# An antibody Fv against a gag domain protein from Chromera velia

The target, a retrotransposon gag domain-containing protein from Chromera velia CCMP2878, or possibly one domain of it: MKYGNKTVQKYTDDFIEKTMQIEDITEANLLHDYLRGLPTDIRLAVKRWGVTGLEAVMTVADEEDQLIRGKRTNGDGHVA

The starting antibody Fv, with its heavy-chain and light-chain variable domains: VH: QVQLQQSGPEVVKPGASVKMSCKASGYTFTSFTLHWVRQKPGQGLDWIGYINPGDGGTDYDEKFKGKATLTSDTSTSTAYMELSSLRSEDTAVYYCARYGFPFIRFIIFQYWGQGTLVTVSS VL: DIVMTQSPDSLAVSLGERVTMNCKSSQSLLGRYSSLHSLAWYQQKPGQSPKLLIYWTSRRASGVPDRFSGSGSGTDFTLTISSVQAEDVAVYYCQQSESGPTFGGGTKLEIK

In silico complex, binder last:
């Protein structure tokens, strides 16, 4: 399950660790593979932002996931 | 098997320039940035900068701007560093190094050249 | 710049002893989009190039013996050698790459 019961951050961690085992892979191929593994709503949000480059995409994807999870679940956290 | 072979030691006078090389093999030269690191005698490691052989782009740590110039020749898979206006405090071993995977924020130097000793002596 | 401070500067131990050495960063090394810390350890034996030992705080590089382990989070990191061998005589450097790479000043390990 690429996204299912995982956060985007966990997906990103796993993706980065997997790349350590791949020789001669380009950033373009990595970016393509990374986007393909994102949930559709996150992938579309990243594309709407128009960011370029793998790290910028990873940053926006994480921010979007945090916004969705934080606003939707808005847990029983104290206002600090 | 990634290998980085550096040019031999240099002895130069103060005020001179030196150009050293780092020949890469075992990978696609244009797909990875190549980094340079200085180690003064008995001291630690200082990152100098990198070159992207794919587009010729470079970046330098602030203290090496104007001191170091990074270039590359894709036809020979060779990176170069030129150090200008050498002083005795520039005496050091200079390494080229490449990260282990193509991810800029996690620059982890898995591959190192053997180092080039530059001695600046009056 | 993120300053990396290592301690101790040097230590001497007997063969088979457990050794710990510390690395402290001036800023958190936790990345914005990843829980992986951009912290690595290098071993440099006399007359040799640095060799990658540990990356992402605790991941052992290929070919590195099990006696080497790394730990830590945020700003405080530790390299541990569970049972020091004669071939472990070296200087050990930590390195961050959350920003432009910077290295600690090193910890020199010697055998008594």
């Amino acid at each position: 399950m690429k996204y299912g019961n995982k956060t985007v951050q966990k997906y990103t961690d796993d993706f980065i660790e997997k790349t350590m085992q791949i020789e001669d892979i380009t950033e373009a191929n990595l970016l393509h593979d990374y986007l393909r593994g994102l949930p559709t709503d996150i992938r579309l949000a990243v594309k709407r932002w128009g960011v370029t480059g793998l790290e910028a995409v990873m940053t926006v994807a994480d921010e979007e996931d945090q916004l969705i999870r934080g606003k939707r679940t808005n847990g029983d956290g104290h206002v600090a | 098997q990634v290998q980085l072979q550096q040019s031999g030691p240099e002895v130069v006078k103060p005020g001179a320039s030196v150009k050293m090389s780092c020949k890469a093999s075992g990978y696609t030269f244009t797909s990875f940035t190549l980094h340079w690191v200085r180690q003064k005698p008995g001291q630690g490691l200082d990152w100098i900068g990198y070159i992207n052989p794919g587009d010729g782009g470079t970046d330098y740590d602030e203290k090496f701007k104007g001191k170091a110039t990074l270039t590359s020749d894709t036809s020979t898979s060779t990176a170069y560093m030129e150090l200008s206006s050498l002083r005795s405090e520039d005496t050091a071993v200079y390494y080229c190094a490449r990260y282990g995977f193509p991810f800029i924020r996690f620059i982890i130097f898995q591959y190192w050249g053997q180092g080039t000793l530059v001695t600046v002596s009056s | 710049d993120i300053v990396m401070t290592q301690s101790p500067d040097s230590l001497a131990v007997s063969l088979g002893e457990r050794v710990t050495m510390n690395c402290k960063s001036s800023q958190s090394l936790l990345g914005r989009y990843s829980s992986l810390h951009s912290l690595a350890w290098y071993q440099q034996k006399p007359g040799q190039s640095p060799k990658l030992l540990i990356y992402w705080t605790s991941r052992r590089a290929s070919g590195v013996p099990d006696r080497f382990s790394g730990s830590g989070s945020g700003t405080d990191f530790t390299l541990t050698i569970s049972s020091v061998q004669a071939e472990d005589v070296a200087v050990y450097y930590c390195q961050q790459s959350e920003s432009g790479p910077t290295f600690g000043g090193g910890t020199k390990l010697e055998i008594k």

The site on the target is largely helical. One helix presents Asp13, Ile16, Glu17, Thr19 and Met20, and leads into a loop carrying Glu23, Asp24 and Thr26. Glu27 and Leu30 follow, and a later helical stretch contributes Leu54, Glu55, Met58, Thr59 and Asp62.

No binding measurements enter this account, and every structure and effect is a prediction. Residues are numbered sequentially along each chain, without a standard antibody scheme. Each variant is made from, and compared with, the best design so far, called the parent.

## CDR-H3 and the surrounding loops

The starting Fv is the first parent. The modelling does not place it reliably on the target, so it has no contacts that can be trusted.

Heavy-chain Phe101Ser, paired with light-chain Tyr55Ile, is predicted to leave the stability of the complex about the same. The edits remove aromatic rings from CDR-H3 and from the light-chain framework. The placement remains uncertain, so this says little about the value of either ring, and the parent stays.

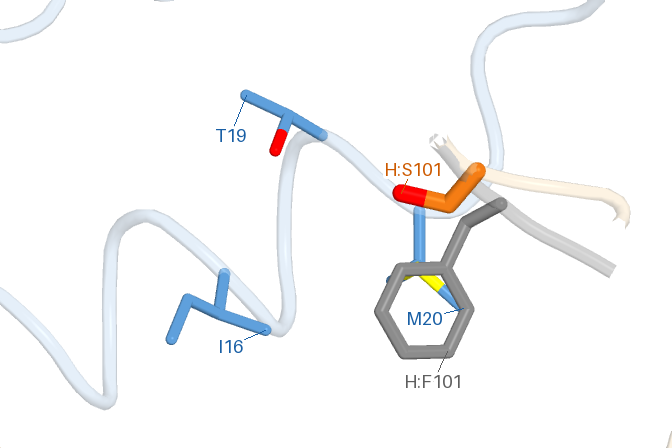
Heavy-chain Phe101Ser beside target Ile16, Thr19 and Met20, with the old side chain gray, the new one orange and target residues blue. Only one of the repeated predictions is pictured each time, with dashes for its possible hydrogen bonds; the text counts only contacts that most of the models share.

Heavy-chain Phe103Ser and Phe106Gly, together with light-chain Arg32Lys, are predicted to destabilize the complex. The CDR-L1 edit keeps its positive charge, whereas CDR-H3 gives up much of its nonpolar surface and gains a flexible glycine. That could be costly, but there is no reliable pose in which to check it.

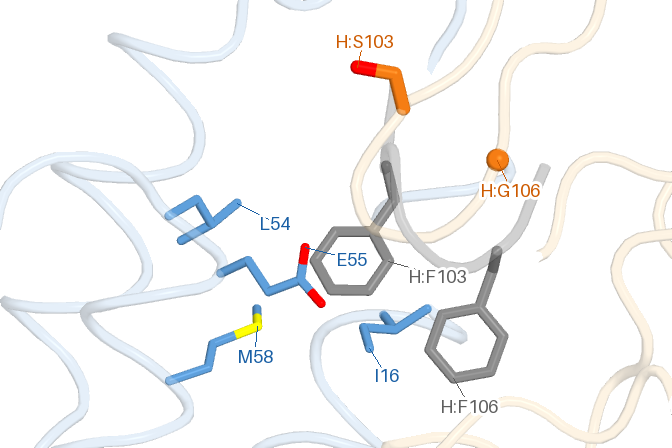
Heavy-chain Phe103Ser and Phe106Gly with target Ile16, Leu54, Glu55 and Met58.

Combining heavy-chain Phe101Met with light-chain Tyr33Met and Trp56Tyr is also predicted to destabilize the complex. Flexible methionines replace rigid rings in CDR-H3 and CDR-L1, and the ring in CDR-L2 shrinks. The Fv still has no settled position, leaving the cause open.

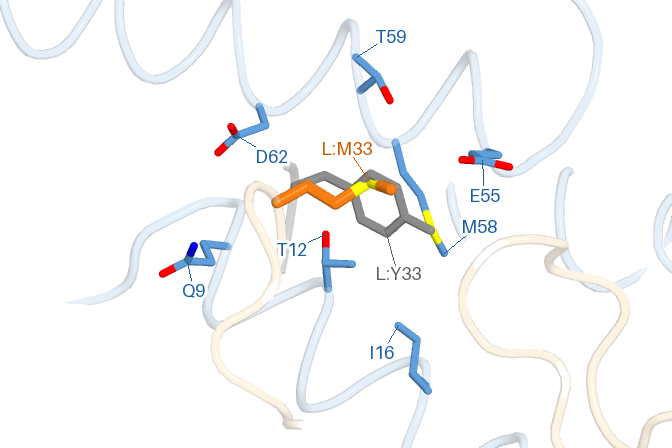
Light-chain Tyr33Met with target residues including Thr12, Glu55, Met58, Thr59 and Asp62.

For the heavy-chain edits Thr28Ser, Pro102Glu and Phe103Tyr, the prediction is a destabilized complex. CDR-H1 loses a methyl group, while CDR-H3 loses the backbone restraint of proline and gains a charge and a hydroxyl. A glutamate may be unwelcome near so acidic a site, although no dependable contacts support this.

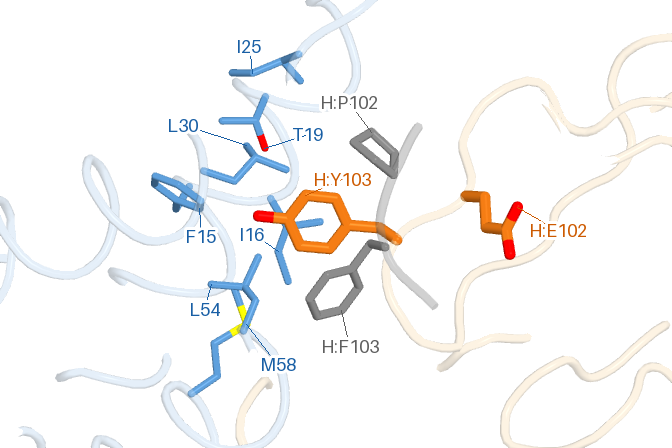
Heavy-chain Pro102Glu and Phe103Tyr with target residues including Ile16, Leu30, Leu54 and Met58.

Heavy-chain Ser31Thr and Phe103Trp, with light-chain Arg59Gly, make little difference to the predicted stability. A larger ring in CDR-H3, an extra methyl in CDR-H1 and the loss of a charge in CDR-L2 leave the docking unresolved. The parent is retained.

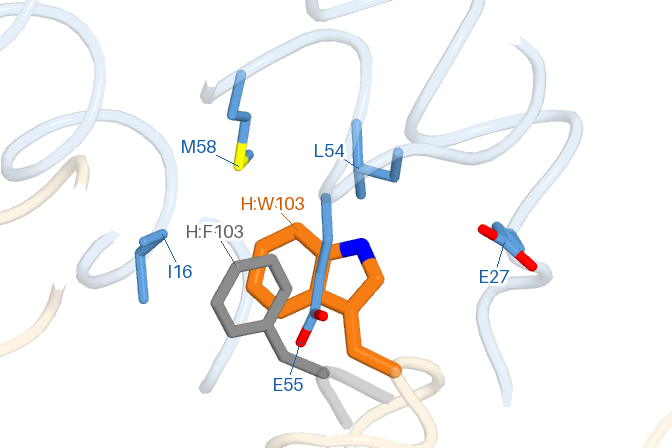
Heavy-chain Phe103Trp with target Ile16, Glu27, Leu54, Glu55 and Met58.

A variant carrying heavy-chain Thr28Glu and light-chain Leu36Asp and Tyr55Val is predicted to destabilize the complex. It adds negative charge to both CDR-H1 and CDR-L1 and trims a framework ring. Repulsion from the target's carboxylates is plausible, but the pose is too uncertain to show it.

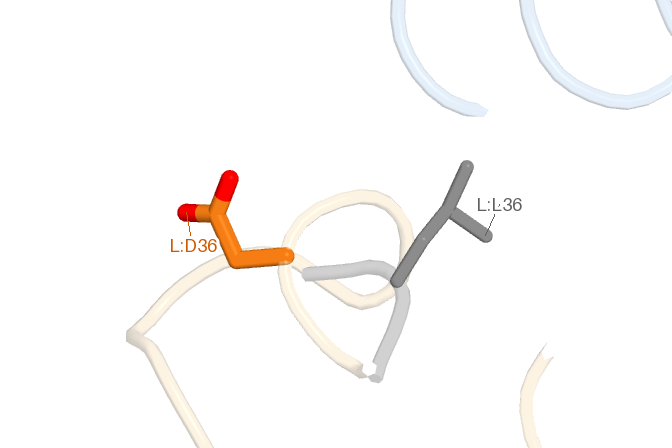
Light-chain Leu36Asp, with the old binder laid onto the new pose and no target residue close enough to be drawn.

Heavy-chain Tyr27Gln and Ile104Arg, alongside light-chain Tyr33Ile, are likewise predicted to destabilize the complex. Tyrosines disappear from CDR-H1 and CDR-L1, and CDR-H3 becomes more positive. No convincing pose emerges to explain the result, and the starting Fv remains the parent.

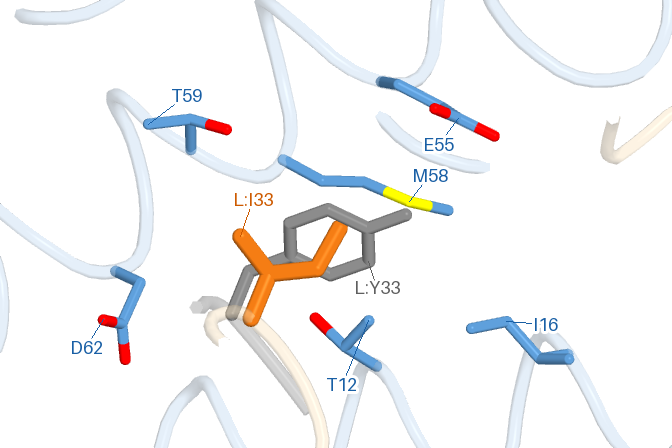
Light-chain Tyr33Ile with target Thr12, Ile16, Glu55, Met58, Thr59 and Asp62.

Heavy-chain Phe103Leu and Ile104Pro, with light-chain Arg32Ser, are predicted to stabilize the complex. The Fv now takes up a well-defined position. Heavy-chain Leu103 rests against target Leu54, Glu55 and Met58, while heavy-chain Pro104 only grazes target Glu55 and light-chain Ser32 only grazes target Thr59.

Leucine may fit this largely aliphatic patch better than an aromatic ring or a small serine, and proline may hold the loop in a suitable shape. Neither effect is isolated, nor is that of removing the arginine. All three edits pass into the new parent.

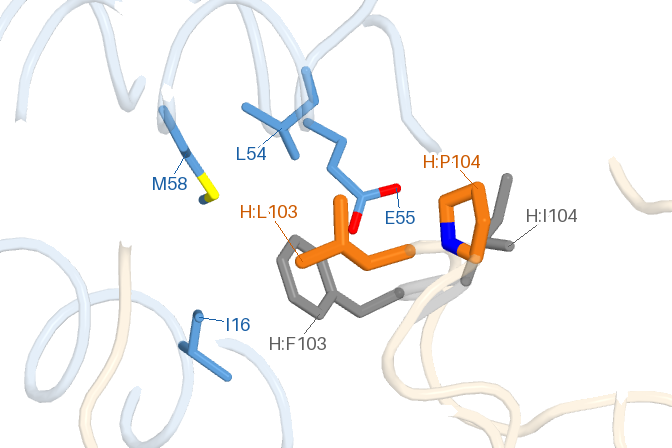
Heavy-chain Phe103Leu and Ile104Pro with target Ile16, Leu54, Glu55 and Met58.

## The surfaces around target Met20, Leu30 and Asp13

The heavy-chain pair Ser31Asn and Gly100Ser is predicted to stabilize the complex. In CDR-H1, Asn31 lies against target Thr26, which the serine hardly reached. In CDR-H3, Ser100 makes a similar advance on target Met20. Heavy-chain Ile108 also closes on that methionine and heavy-chain Arg105 on target Glu55, although light-chain Trp56 loses contact with target Glu17.

Each edit adds a little volume where the parent fits loosely, which probably tightens the interface. Their shares cannot be separated, and both are kept.

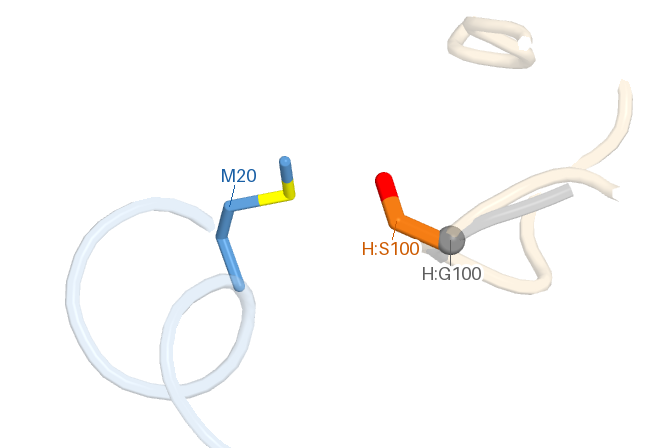
Heavy-chain Gly100Ser next to target Met20.

Heavy-chain Pro102Leu with light-chain Ser35His is predicted to destabilize the complex. Heavy-chain Leu102 keeps the proline's contact with target Leu30 and extends to target Glu27. Light-chain His35 preserves the hydrogen bonds to target Asp13 and adds packing and hydrogen bonding with target Gln9. Heavy-chain Tyr27 and Thr28 even engage target Asp24.

Against these gains, heavy-chain Phe101 and Ile108 both come away from target Met20. The larger side chains, or the loss of proline's rigidity, may shift CDR-H3 so that it trades nonpolar packing for less valuable contacts at the rim. The parent stands.

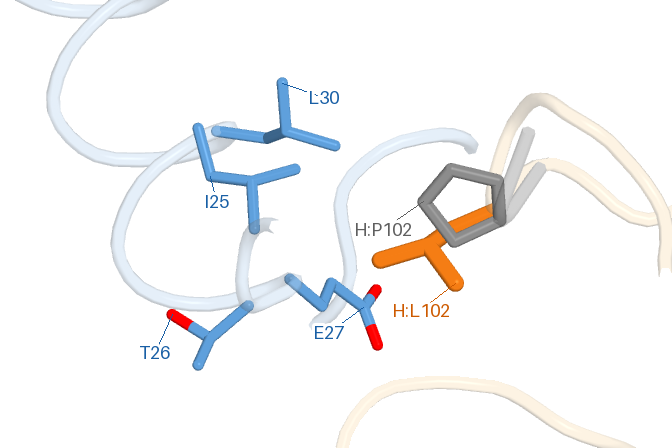
Heavy-chain Pro102Leu with target Ile25, Thr26, Glu27 and Leu30.

## Target Ile16 and the acidic side chains around it

With heavy-chain Phe106Trp and light-chain Leu36Ile, the complex is predicted to be destabilized. The tryptophan meets target Ile16 as the phenylalanine does. Light-chain Ile36, however, keeps only the contact with target Asp13 and loses the leucine's contact with target Ile16. Heavy-chain Leu103 also leaves target Ile16, picking up target Glu27.

Isoleucine branches closer to the backbone than leucine and may fall short here, or the larger ring may crowd its neighbours. Either would leave a hydrophobic target residue less well enclosed. Neither edit is kept.

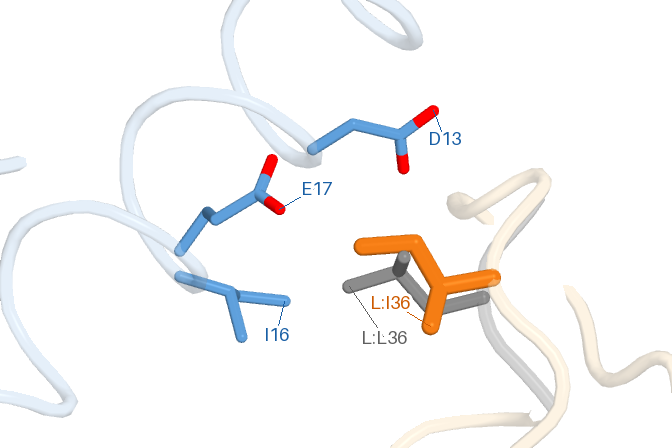
Light-chain Leu36Ile with target Asp13, Ile16 and Glu17.

Heavy-chain Tyr27Ile and Arg105Ala, combined with light-chain Arg59Val, are predicted to destabilize the complex severely. In the parent, heavy-chain Arg105 lies along target Glu55 and forms a salt bridge with it, and light-chain Arg59 pairs with target Glu17. Heavy-chain Tyr27 only brushes target Asp24.

The variant has no reliable pose at all. Removing charge pairs on separate helices is the likeliest cause, though the tyrosine may also support the shape of CDR-H1. The earlier light-chain Arg59Gly variant changed little, but its parent had no defined pose to lose.

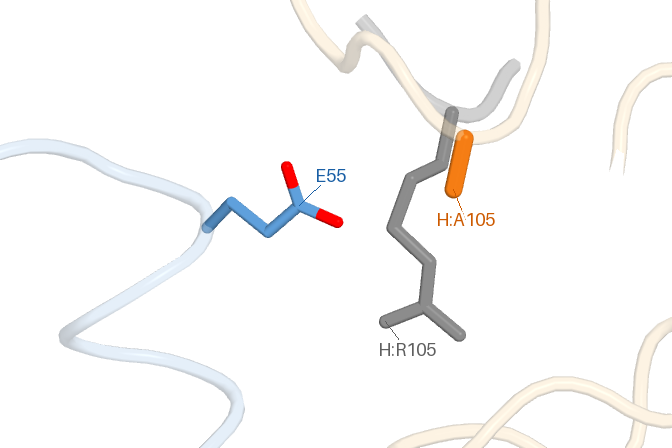
Heavy-chain Arg105Ala beside target Glu55.

The light-chain edits Tyr33Val, Ser35Asn and Leu36Ile, all in CDR-L1, are predicted to destabilize the complex by a wide margin. The parent's light-chain Tyr33 spreads over target Thr12, Glu55, Met58, Thr59 and Asp62 and hydrogen-bonds to Glu55. Light-chain Ser35 holds target Asp13 through hydrogen bonds that involve both side chain and backbone, and light-chain Leu36 covers target Asp13 and Ile16.

Again the defined placement is lost. Valine has neither the reach nor the hydroxyl of tyrosine, which makes that edit a strong suspect, consistent with the unfavorable variants carrying methionine or isoleucine there. None of them tests the position alone, and the parent is unchanged.

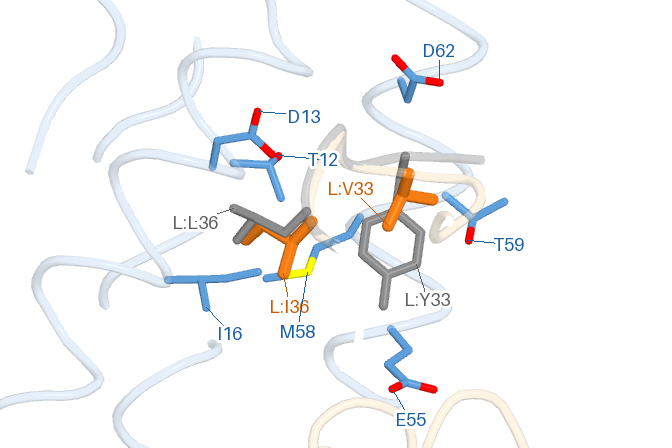
Light-chain Tyr33Val and Leu36Ile with target residues including Asp13, Ile16, Glu55 and Met58.

## CDR-H1 and the target loop at Asp24

Together, heavy-chain Phe32Tyr, Tyr99Asp and Phe109Leu are predicted to stabilize the complex. Heavy-chain Tyr32 keeps the ring against target Asp24 and adds a hydrogen bond to that residue's backbone, which phenylalanine cannot make. Heavy-chain Thr28 also hydrogen-bonds to target Asp24, and heavy-chain Arg98 forms a salt bridge with target Glu23. Meanwhile, heavy-chain Asn31, Phe101 and Phe106 lose contact with target Thr26, Leu30 and Ile16, respectively.

The new hydroxyl offers the most direct explanation. Positions 99 and 109, at the base of CDR-H3, have no lasting target contact before or after, but they could help by reshaping the loop. This variant becomes the parent.

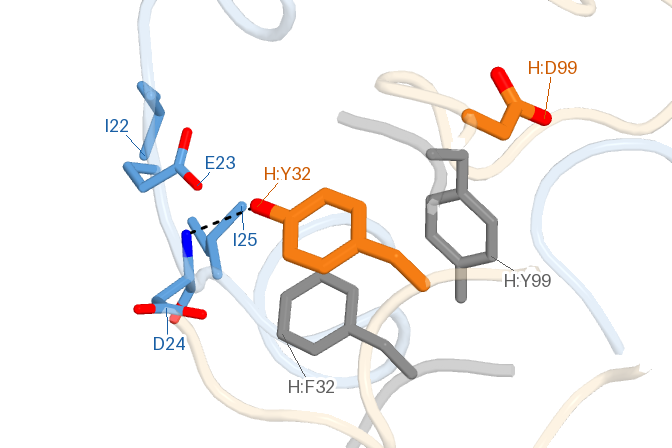
Heavy-chain Phe32Tyr and Tyr99Asp with target Ile22, Glu23, Asp24 and Ile25.

## The flanks of CDR-H3 at target Met20

Heavy-chain Phe101Ile and Ile108Ser are predicted to destabilize the complex. Heavy-chain Ile101 retains target Thr19 and Met20 but lacks the phenylalanine's reach to target Ile16. Heavy-chain Ser108 scarcely meets target Met20, against which the isoleucine sits closely. New contacts from heavy-chain Pro102 to target Glu27 and from light-chain Tyr33 to target Thr12 apparently do not make up for the thinner nonpolar cover, and the variant is dropped.

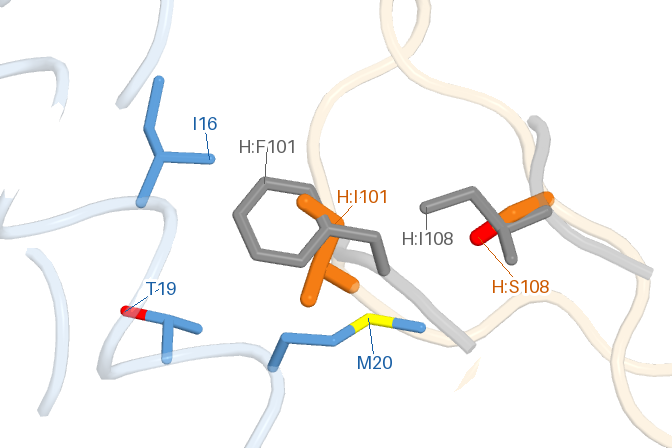
Heavy-chain Phe101Ile and Ile108Ser with target Ile16, Thr19 and Met20.

When heavy-chain Phe101Ile is instead joined by light-chain Gly31Pro and Thr57Ala, it is predicted to stabilize the complex. Heavy-chain Ile101 again gives up target Ile16, but heavy-chain Phe106 now returns to that residue, and heavy-chain Ile108 remains on target Met20. Heavy-chain Pro102 reaches target Glu27. The salt bridge from heavy-chain Arg105 to target Glu55, which has come and gone, is restored, while that from heavy-chain Arg98 to target Glu23 lapses.

Neither light-chain position touches the target consistently, so any benefit is probably indirect, perhaps a stiffening of CDR-L1 by proline. The result shows that isoleucine is acceptable at heavy-chain position 101 without showing that it causes the gain. All three edits are carried forward.

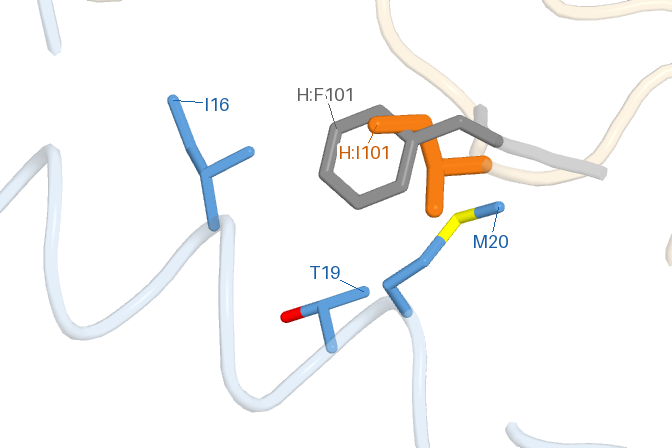
Heavy-chain Phe101Ile with target Ile16, Thr19 and Met20.

Heavy-chain Gly57Asp with Ile108Ser is predicted to destabilize the complex. Position 57, in CDR-H2, stays clear of the target with either residue, while serine at position 108 once more leaves only a faint contact with target Met20. Both variants carrying this serine fall behind their parents, which suggests that the methionine needs a larger nonpolar partner here. A cost from the aspartate cannot be excluded.

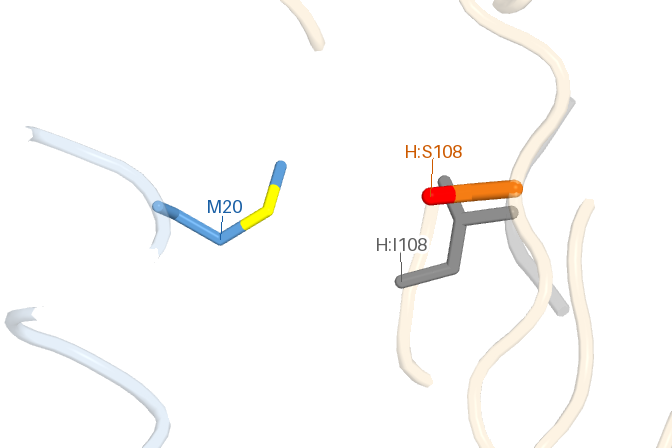
Heavy-chain Ile108Ser next to target Met20.

## The whole interface

The best design overall is the parent of that last variant: VH: QVQLQQSGPEVVKPGASVKMSCKASGYTFTNYTLHWVRQKPGQGLDWIGYINPGDGGTDYDEKFKGKATLTSDTSTSTAYMELSSLRSEDTAVYYCARDSIPLPRFIILQYWGQGTLVTVSS VL: DIVMTQSPDSLAVSLGERVTMNCKSSQSLLPSYSSLHSLAWYQQKPGQSPKLLIYWASRRASGVPDRFSGSGSGTDFTLTISSVQAEDVAVYYCQQSESGPTFGGGTKLEIK

It carries heavy-chain Ser31Asn, Phe32Tyr, Tyr99Asp, Gly100Ser, Phe101Ile, Phe103Leu, Ile104Pro and Phe109Leu, and light-chain Gly31Pro, Arg32Ser and Thr57Ala. Its complex is predicted to be far more stable than that of the starting Fv, and its interface is modelled with confidence.

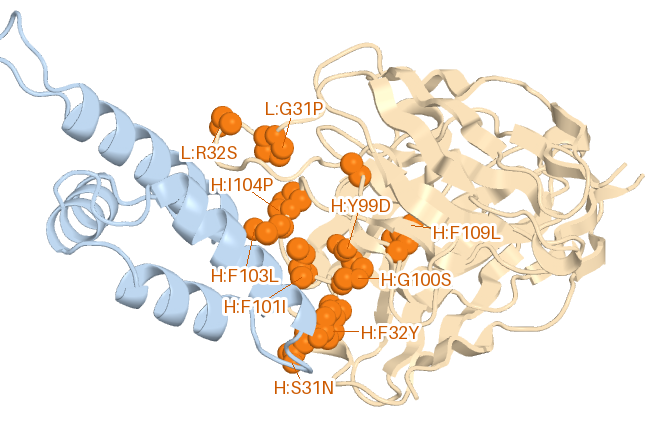
The final complex, with the target pale blue, the binder pale orange and the side chains that differ from the start as orange spheres.

The predictions favor close nonpolar cover of the target's hydrophobic residues. Target Met20 is enclosed by heavy-chain Ile101 and Ile108, the small heavy-chain Ser100, and light-chain Tyr55 and Trp56. Target Ile16 takes heavy-chain Leu103 and Phe106 and light-chain Leu36 and Trp56. Heavy-chain Leu103 also spans target Leu54 and Met58, flanked by prolines that probably steady the loop.

Around this core, the predictions favor positive charges and hydrogen-bond donors facing the target's acidic residues. Heavy-chain Arg105 and light-chain Tyr33 meet target Glu55, and light-chain Arg59 meets target Glu17. Light-chain Ser34 and Ser35 hold target Asp13, while heavy-chain Thr28 and Tyr32 hold target Asp24.

Since edits always come in groups, the cautions are inferences. The predictions argue most strongly against stripping out both salt-bridging arginines or replacing light-chain Tyr33 and its contacting neighbours. They also disfavor serine at heavy-chain position 108, isoleucine at light-chain position 36, and bulkier residues that gain contacts at the rim at the expense of packing on target Ile16 and Met20.